Nanobody mutations at the surface of a phage head morphogenesis protein

The target was an SPP1 gp7 family phage head morphogenesis protein from Ligilactobacillus ruminis, possibly a single domain.

Target sequence: MPTLPAHPNCRCALSAYWKDEKSNVEVARLKRKKNTEKRVTINKEKQRKLIAEFRKNGGKVWQDAEAEAYLKKKGANAIVLSEDLIALKNKPTISEVLEELYHVKQFRDGKIDLTNVSRYKAEIEAQNYLLSVKNLYNIPKEEILETKANLQYWKERLKNEKNRNY

Starting nanobody, numbered sequentially: QVQLQESGGGVVGPGGSLRLACAFSGRTSSLKIMAWFRQTPGEERDFVAAIKTSDGSTSYGDFVEGRFTITRDNAKNTVNLQMNFLKPEDTADYYCAAGLGTGWQLLLDYWGQGTQVTVSS

Here is the predicted structure of the unmutated complex.
């Protein structure tokens, strides 16, 4: 996702103050991007079990080299493309799989529109879901920490969006 | 594969109207959603309007309050945004976007370069 505040027009007068707040946000984003290289991934058997119901109901998983290139271009570790299509890296984490399956449910339930408020609420809900099932799925501690950081990130985005002057 | 080009931006007084157009070229048959977003400096992109290619259904951001209308012209391969009763708060760069899925702005695959709308007070 291109972040348009990073266009040349944003770099001049605000850099000192905005840089401190942005660096906290950028650290969270960079952590998420960099986790693709040194993360605890699940094997194909566990992946197959997690996505079995999704596939039984007509869902498709896009997971080849083109999918990895697409995800890298989007700066994401996984993406729901529709209620019947998710993109995953070849070796995803358990949280990545669970989160995308939860987003499929959100699409199917018609809870998502293109407004920022709707998106931020949906992301918050997905992070809370991951925390609620962390013991059920034995989610690794490092992923739980990332989920908590993502939860705070989306809560901050929602708060800022509600305070915008329209 | 898909190229988007906005046009129709400009300067207008409060209460005025503008019509933005987005021309699509390339392999457009796989697109599921076509949309307009806007952005002011230092803010997140904000959803303005969308139209689904499957059934023509539309949606609008809350701030639109019935003032804008998105339409699709399949013959011209364009998506238009009619903006009426413009306010100074509508001053922004306006971007058209399109996606292979119907999800969040993060999932929109193609973006134009934007067209500036300025509503002078």
């Amino acid at each position: 996702m291109p972040t348009l505040p990073a266009h040349p027009n944003c770099r001049c007068a605000l850099s000192a103050y905005w840089k401190d707040e942005k660096s906290n946000v950028e650290v969270a984003r960079l952590k998420r991007k960099k986790n693709t290289e040194k993360r605890v991934t699940i094997n194909k058997e566990k992946q197959r079990k997690l996505i079995a119901e999704f596939r039984k109901n007509g869902g498709k998983v896009w997971q080849d080299a083109e999918a990895e290139a697409y995800l890298k271009k989007k700066g994401a570790n996984a993406i729901v493309l529709s209620e019947d299509l998710i993109a995953l890296k070849n070796k995803p984490t358990i949280s990545e799989v669970l989160e995308e399956l939860y987003h499929v449910k959100q699409f199917r339930d018609g809870k998502i529109d293109l407004t920022n408020v709707s998106r931020y609420k949906a992301e918050i809900e997905a992070q809370n879901y991951l925390l609620s099932v962390k013991n059920l799925y034995n989610i690794p501690k490092e992923e739980i920490l990332e989920t908590k950081a993502n939860l705070q990130y989306w809560k901050e985005r929602l708060k800022n969006e509600k305070n915008r002057n329209y | 594969q898909v190229q988007l080009q906005e046009s129709g931006g400009g300067v207008v007084g409060p209460g005025g109207s503008l019509r933005l157009a987005c021309a699509f070229s390339g392999r457009t048959s796989s697109l599921k959603i076509m949309a307009w977003f806007r952005q002011t400096p230092g803010e997140e992109r904000d959803f303005v309007a969308a139209i689904k290619t499957s059934d023509g259904s539309t949606s609008y951001g809350d701030f639109v309050e019935g003032r804008f209308t998105i339409t699709r012209d399949n013959a011209k391969n364009t998506v238009n945004l009619q903006m009426n009763f413009l306010k100074p708060e509508d001053t922004a760069d306006y971007y058209c976007a399109a996606g292979l899925g119907t999800g969040w702005q993060l999932l929109l695959d193609y973006w134009g370069q934007g067209t500036q709308v300025t509503v002078s007070s």

All structures and outcomes described here were predicted by a model, and none was measured experimentally.

Trial 1. The binder's CDR3 mutation p.Leu108Ser ranked higher than the starting design and became the current lead. Leucine had made a backbone hydrogen bond to target Lys74, whereas serine only grazed that residue. This loss did not explain the gain, which may have come from the accompanying shift in pose.

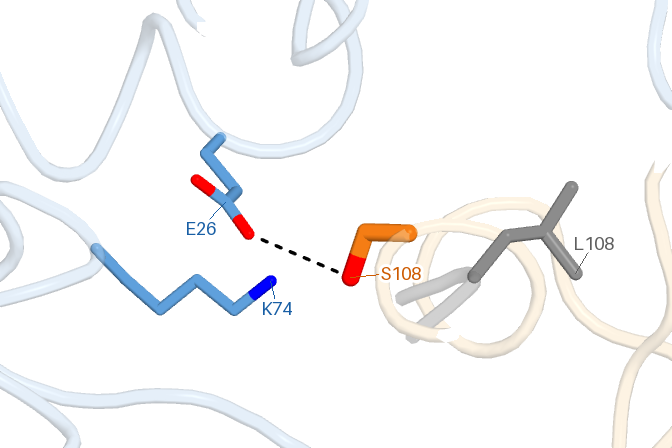
Mutation p.Leu108Ser, with the old side chain gray, the new one orange, and target Glu26 and Lys74 blue. These views use one predicted model apiece and draw its polar contacts as dashes; the text follows the consensus of the predictions, so the two can differ.

Trial 2. With p.Leu106Asp, predicted affinity fell sharply. Leucine had lacked a steady partner, and aspartate formed a salt bridge with target Arg119. However, the binder moved: its Ile33 and Lys52 left target Ile112, and its Gln105 lost a hydrogen bond to the backbone of target Val80. These losses apparently outweighed the new charge pair.

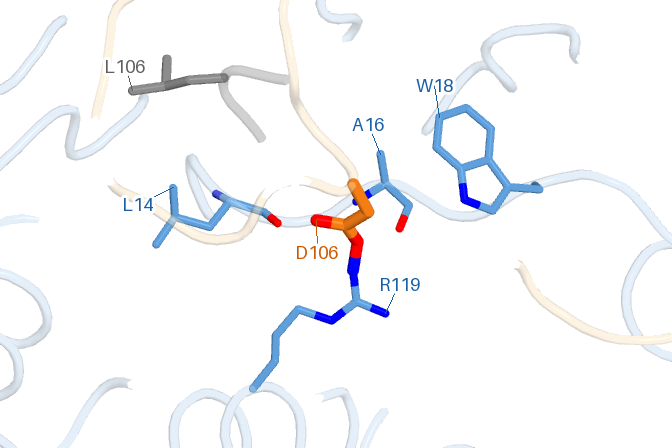
Mutation p.Leu106Asp, overlaid in the new pose, with target Trp18 and Arg119.

Trial 3. The p.Gly103Glu variant was predicted to bind worse. Glycine had brushed target Phe107 and Leu114; glutamate brushed Phe107 and Ile112, while binder Ile33 lost its packing against the latter. A larger, charged residue probably suited this nonpolar patch poorly.

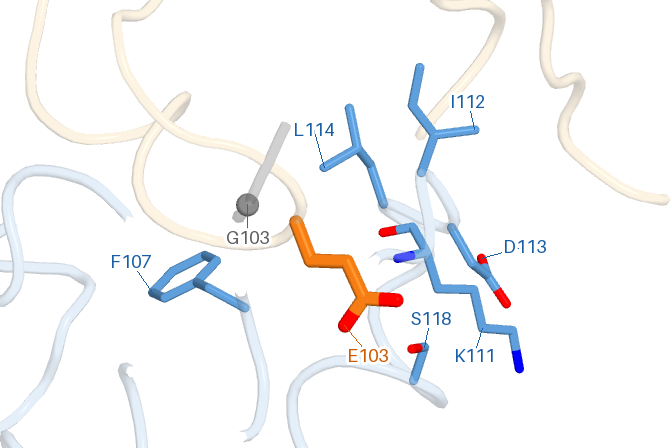
Mutation p.Gly103Glu with target Phe107, Ile112 and Leu114.

Trial 4. After p.Thr102Val, predicted binding was essentially unchanged, and threonine was retained. Replacing a hydroxyl with a methyl exchanged glancing contacts with target Lys111, Ile112 and Leu114 for similarly faint ones with Leu81 and Phe107.

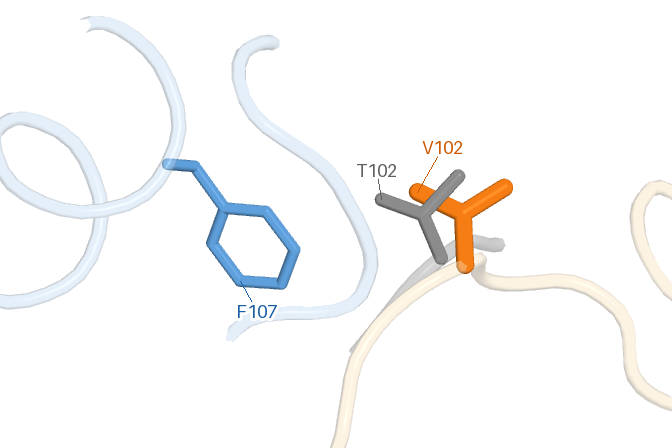
Mutation p.Thr102Val, overlaid in the new pose, with target Phe107.

Trial 5. Together, p.Leu100Gln, p.Thr102Ile and p.Ser108Leu ranked far lower than the current lead. The replaced residues had made light contact at most. The model could not place the variant reliably, so contacts offered no explanation.

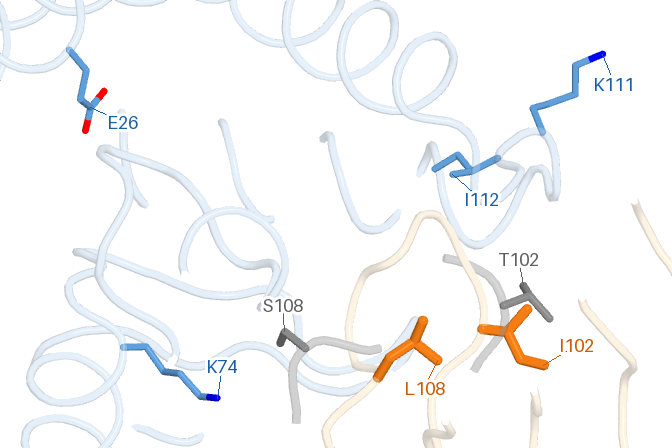
Mutations p.Thr102Ile and p.Ser108Leu with target Lys74, Lys111 and Ile112.

Trial 6. Combining p.Gly101Trp, p.Leu107Ala and p.Ser108Leu improved predicted binding, and this variant became the current lead. Where glycine had no stable partner, tryptophan lay against target Trp62, Tyr70, Leu81 and Leu85, an aromatic and aliphatic surface suited to its broad ring. Binder residue 107 gave up packing on target Leu114 and lightly touched Tyr70, Lys74 and Leu81. In the shifted pose, binder Leu106 and the restored Leu108 both made backbone hydrogen bonds to target Lys74. This trial alone could not apportion the credit.

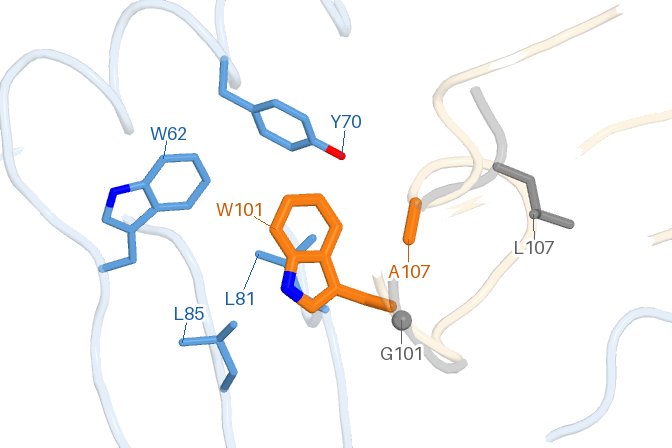
Mutations p.Gly101Trp and p.Leu107Ala, overlaid in the new pose, with target Trp62, Tyr70, Leu81 and Leu85.

Trial 7. The CDR2 mutation p.Ser54Gly ranked about level with the current lead and was not kept. Neither residue engaged the target steadily, consistent with a position outside the interface.

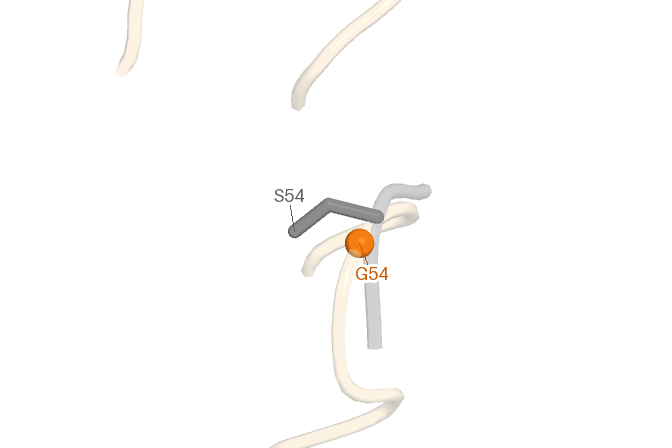
Mutation p.Ser54Gly, with no target residue near enough to draw.

Trial 8. A variant carrying p.Trp101Gly, p.Gln105Gly and p.Leu106Tyr was much less likely to bind, by the model. Tryptophan's broad packing dwindled to faint contact with target Leu81 and Ser82, and binder residue 105 remained marginal. Tyrosine rested on target Val80 and Leu81, without leucine's backbone bond to Lys74. Either loss could have contributed.

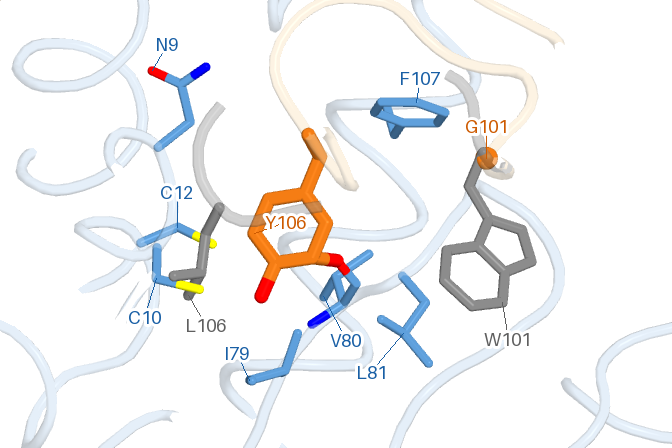
Mutations p.Leu106Tyr and p.Trp101Gly, overlaid in the new pose, with target Ile79, Val80 and Leu81.

Trial 9. Introducing p.Gly103Leu, p.Leu106Ile and p.Asp109Ser greatly reduced predicted binding. In the current lead, the glycine and leucine had made backbone hydrogen bonds to target Leu81 and Lys74, respectively. The aspartate had hydrogen-bonded to target Tyr70 and paired with the charge of Lys74. No dependable pose emerged to show what became of these interactions.

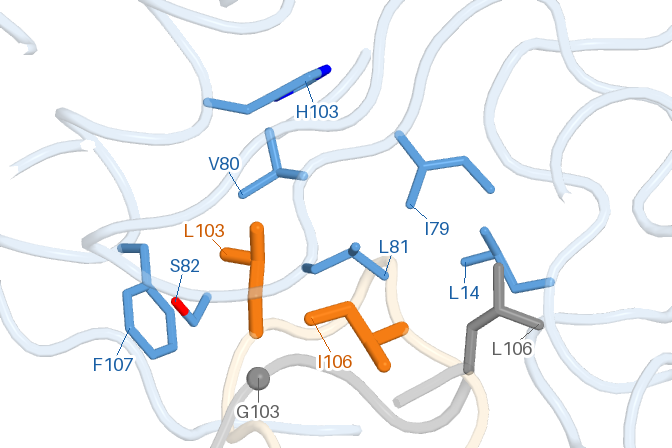
Mutations p.Leu106Ile and p.Gly103Leu with target Ile79, Leu81 and Phe107.

Trial 10. On its own, p.Trp101Val caused a steep fall in predicted affinity. Valine packed against target Leu81 but no longer against Trp62, Tyr70 or Leu85. The pose shifted, and binder Gly103 and Leu108 lost their backbone bonds to the target. Hydrophobicity alone seemed insufficient without the ring's reach.

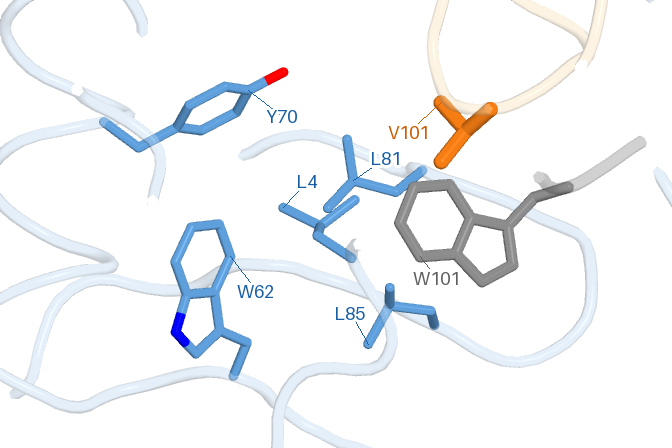
Mutation p.Trp101Val with target Trp62, Tyr70, Leu81 and Leu85.

Trial 11. The combination of p.Gly103Leu, p.Gln105Phe and p.Ala107Leu was predicted to bind far worse. Replacing residues that had hardly touched the target, phenylalanine settled against target Ile112, Leu114 and Arg119, and binder Leu107 against target Lys74 and Ile79. Yet binder residues 103 and 106 lost their backbone hydrogen bonds, suggesting that added packing could not compensate for a displaced loop.

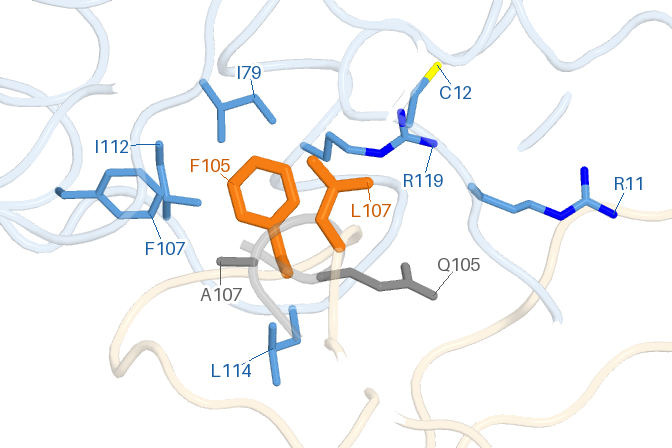
Mutations p.Ala107Leu and p.Gln105Phe with target Ile79, Ile112, Leu114 and Arg119.

Trial 12. The single mutation p.Gly103Val ranked lower. Valine packed against target Val80, Leu81, Ser82 and Phe107, but forfeited glycine's bond to the Leu81 backbone. Since the overall pose held, the branched side chain probably hindered close approach of the main chains.

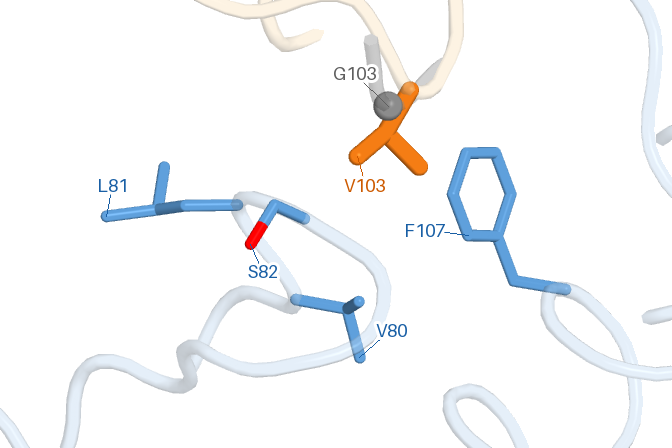
Mutation p.Gly103Val with target Val80, Leu81, Ser82 and Phe107.

Trial 13. With p.Trp101Pro, p.Leu106Gly and p.Ala107Leu, the model judged binding far less likely. The mutations removed the tryptophan ring and the leucine side chain that had rested on target Lys74 and Ile79, while enlarging a lightly engaged alanine. Without a trustworthy pose, the cause remained uncertain.

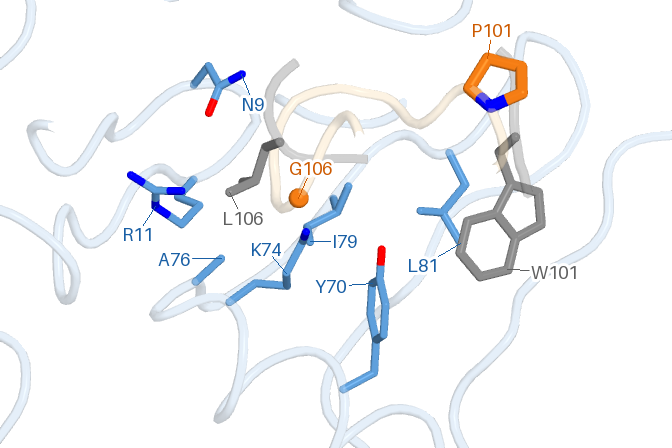
Mutations p.Trp101Pro and p.Leu106Gly, overlaid in the earlier pose, with target Tyr70, Lys74, Ile79 and Leu81.

Trial 14. Under p.Gly103Asp, p.Gln105His and p.Leu106Gln, predicted affinity fell. Aspartate preserved the backbone bond to target Leu81, and histidine gained packing on target Arg119. Binder Gln106, however, merely skimmed target Trp18 instead of holding Lys74 and Ile79. That loss, or a charge beside nonpolar target Val80 and Leu81, may have been responsible.

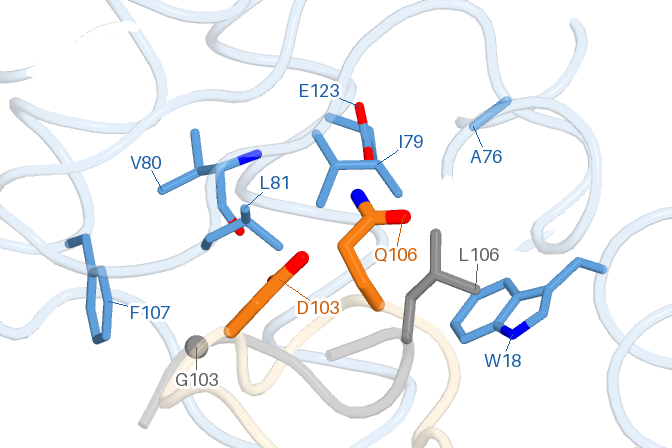
Mutations p.Leu106Gln and p.Gly103Asp with target Trp18, Ile79, Val80 and Leu81.

Trial 15. The p.Trp104Val variant was predicted to bind better and became the current lead. Tryptophan had contacted target His103, Phe107, Ile112, Ala122 and Glu123. Valine instead packed against target Val80 and formed a hydrogen bond with it, backbone to backbone. As the pose shifted, binder Glu44 gained a salt bridge to target Arg119 and a hydrogen bond to Tyr120. The smaller, strand-favoring residue plausibly let CDR3 pair more closely with the target strand.

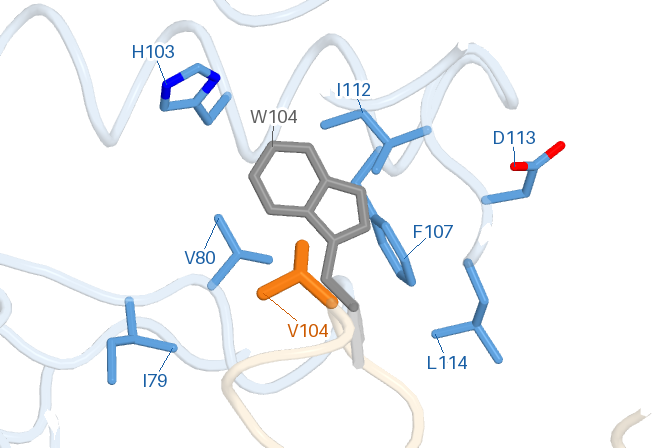
Mutation p.Trp104Val with target Val80, His103, Phe107 and Ile112.

The best design overall came from trial 15 and ranked far higher than the start. It carried p.Gly101Trp, p.Trp104Val and p.Leu107Ala, with position 108 returned to leucine.

Final sequence: QVQLQESGGGVVGPGGSLRLACAFSGRTSSLKIMAWFRQTPGEERDFVAAIKTSDGSTSYGDFVEGRFTITRDNAKNTVNLQMNFLKPEDTADYYCAAGLWTGVQLALDYWGQGTQVTVSS

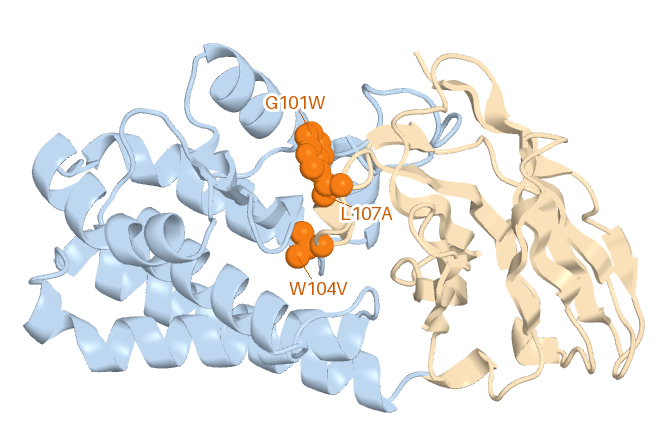
The final complex, with the target pale blue, the binder pale orange, and side chains differing from the start as orange spheres.

The predictions favored a large aromatic residue at binder position 101, covering target Tyr70, Leu81 and Leu85. They preferred glycine at binder 103 and compact valine at 104, whose backbones paired with the target strand at Leu81 and Val80. The favored loop also held target Lys74 through Leu106, Leu108 and acidic Asp109, and set small Ala107 against target Leu81, although support for these choices came mostly from combined mutations.

The framework's contacts went untested by mutation. Its acidic Glu43, Glu44 and Asp46 met a basic target surface formed by Arg119, Arg157 and Arg164, while its Phe47 and Phe63 rested on target Leu114 and Tyr166, respectively.

In the binder, the predictions disfavored shrinking Trp101, adding a side chain at 103, placing aspartate at 106, and gaining side-chain packing at the expense of the loop's backbone hydrogen bonds.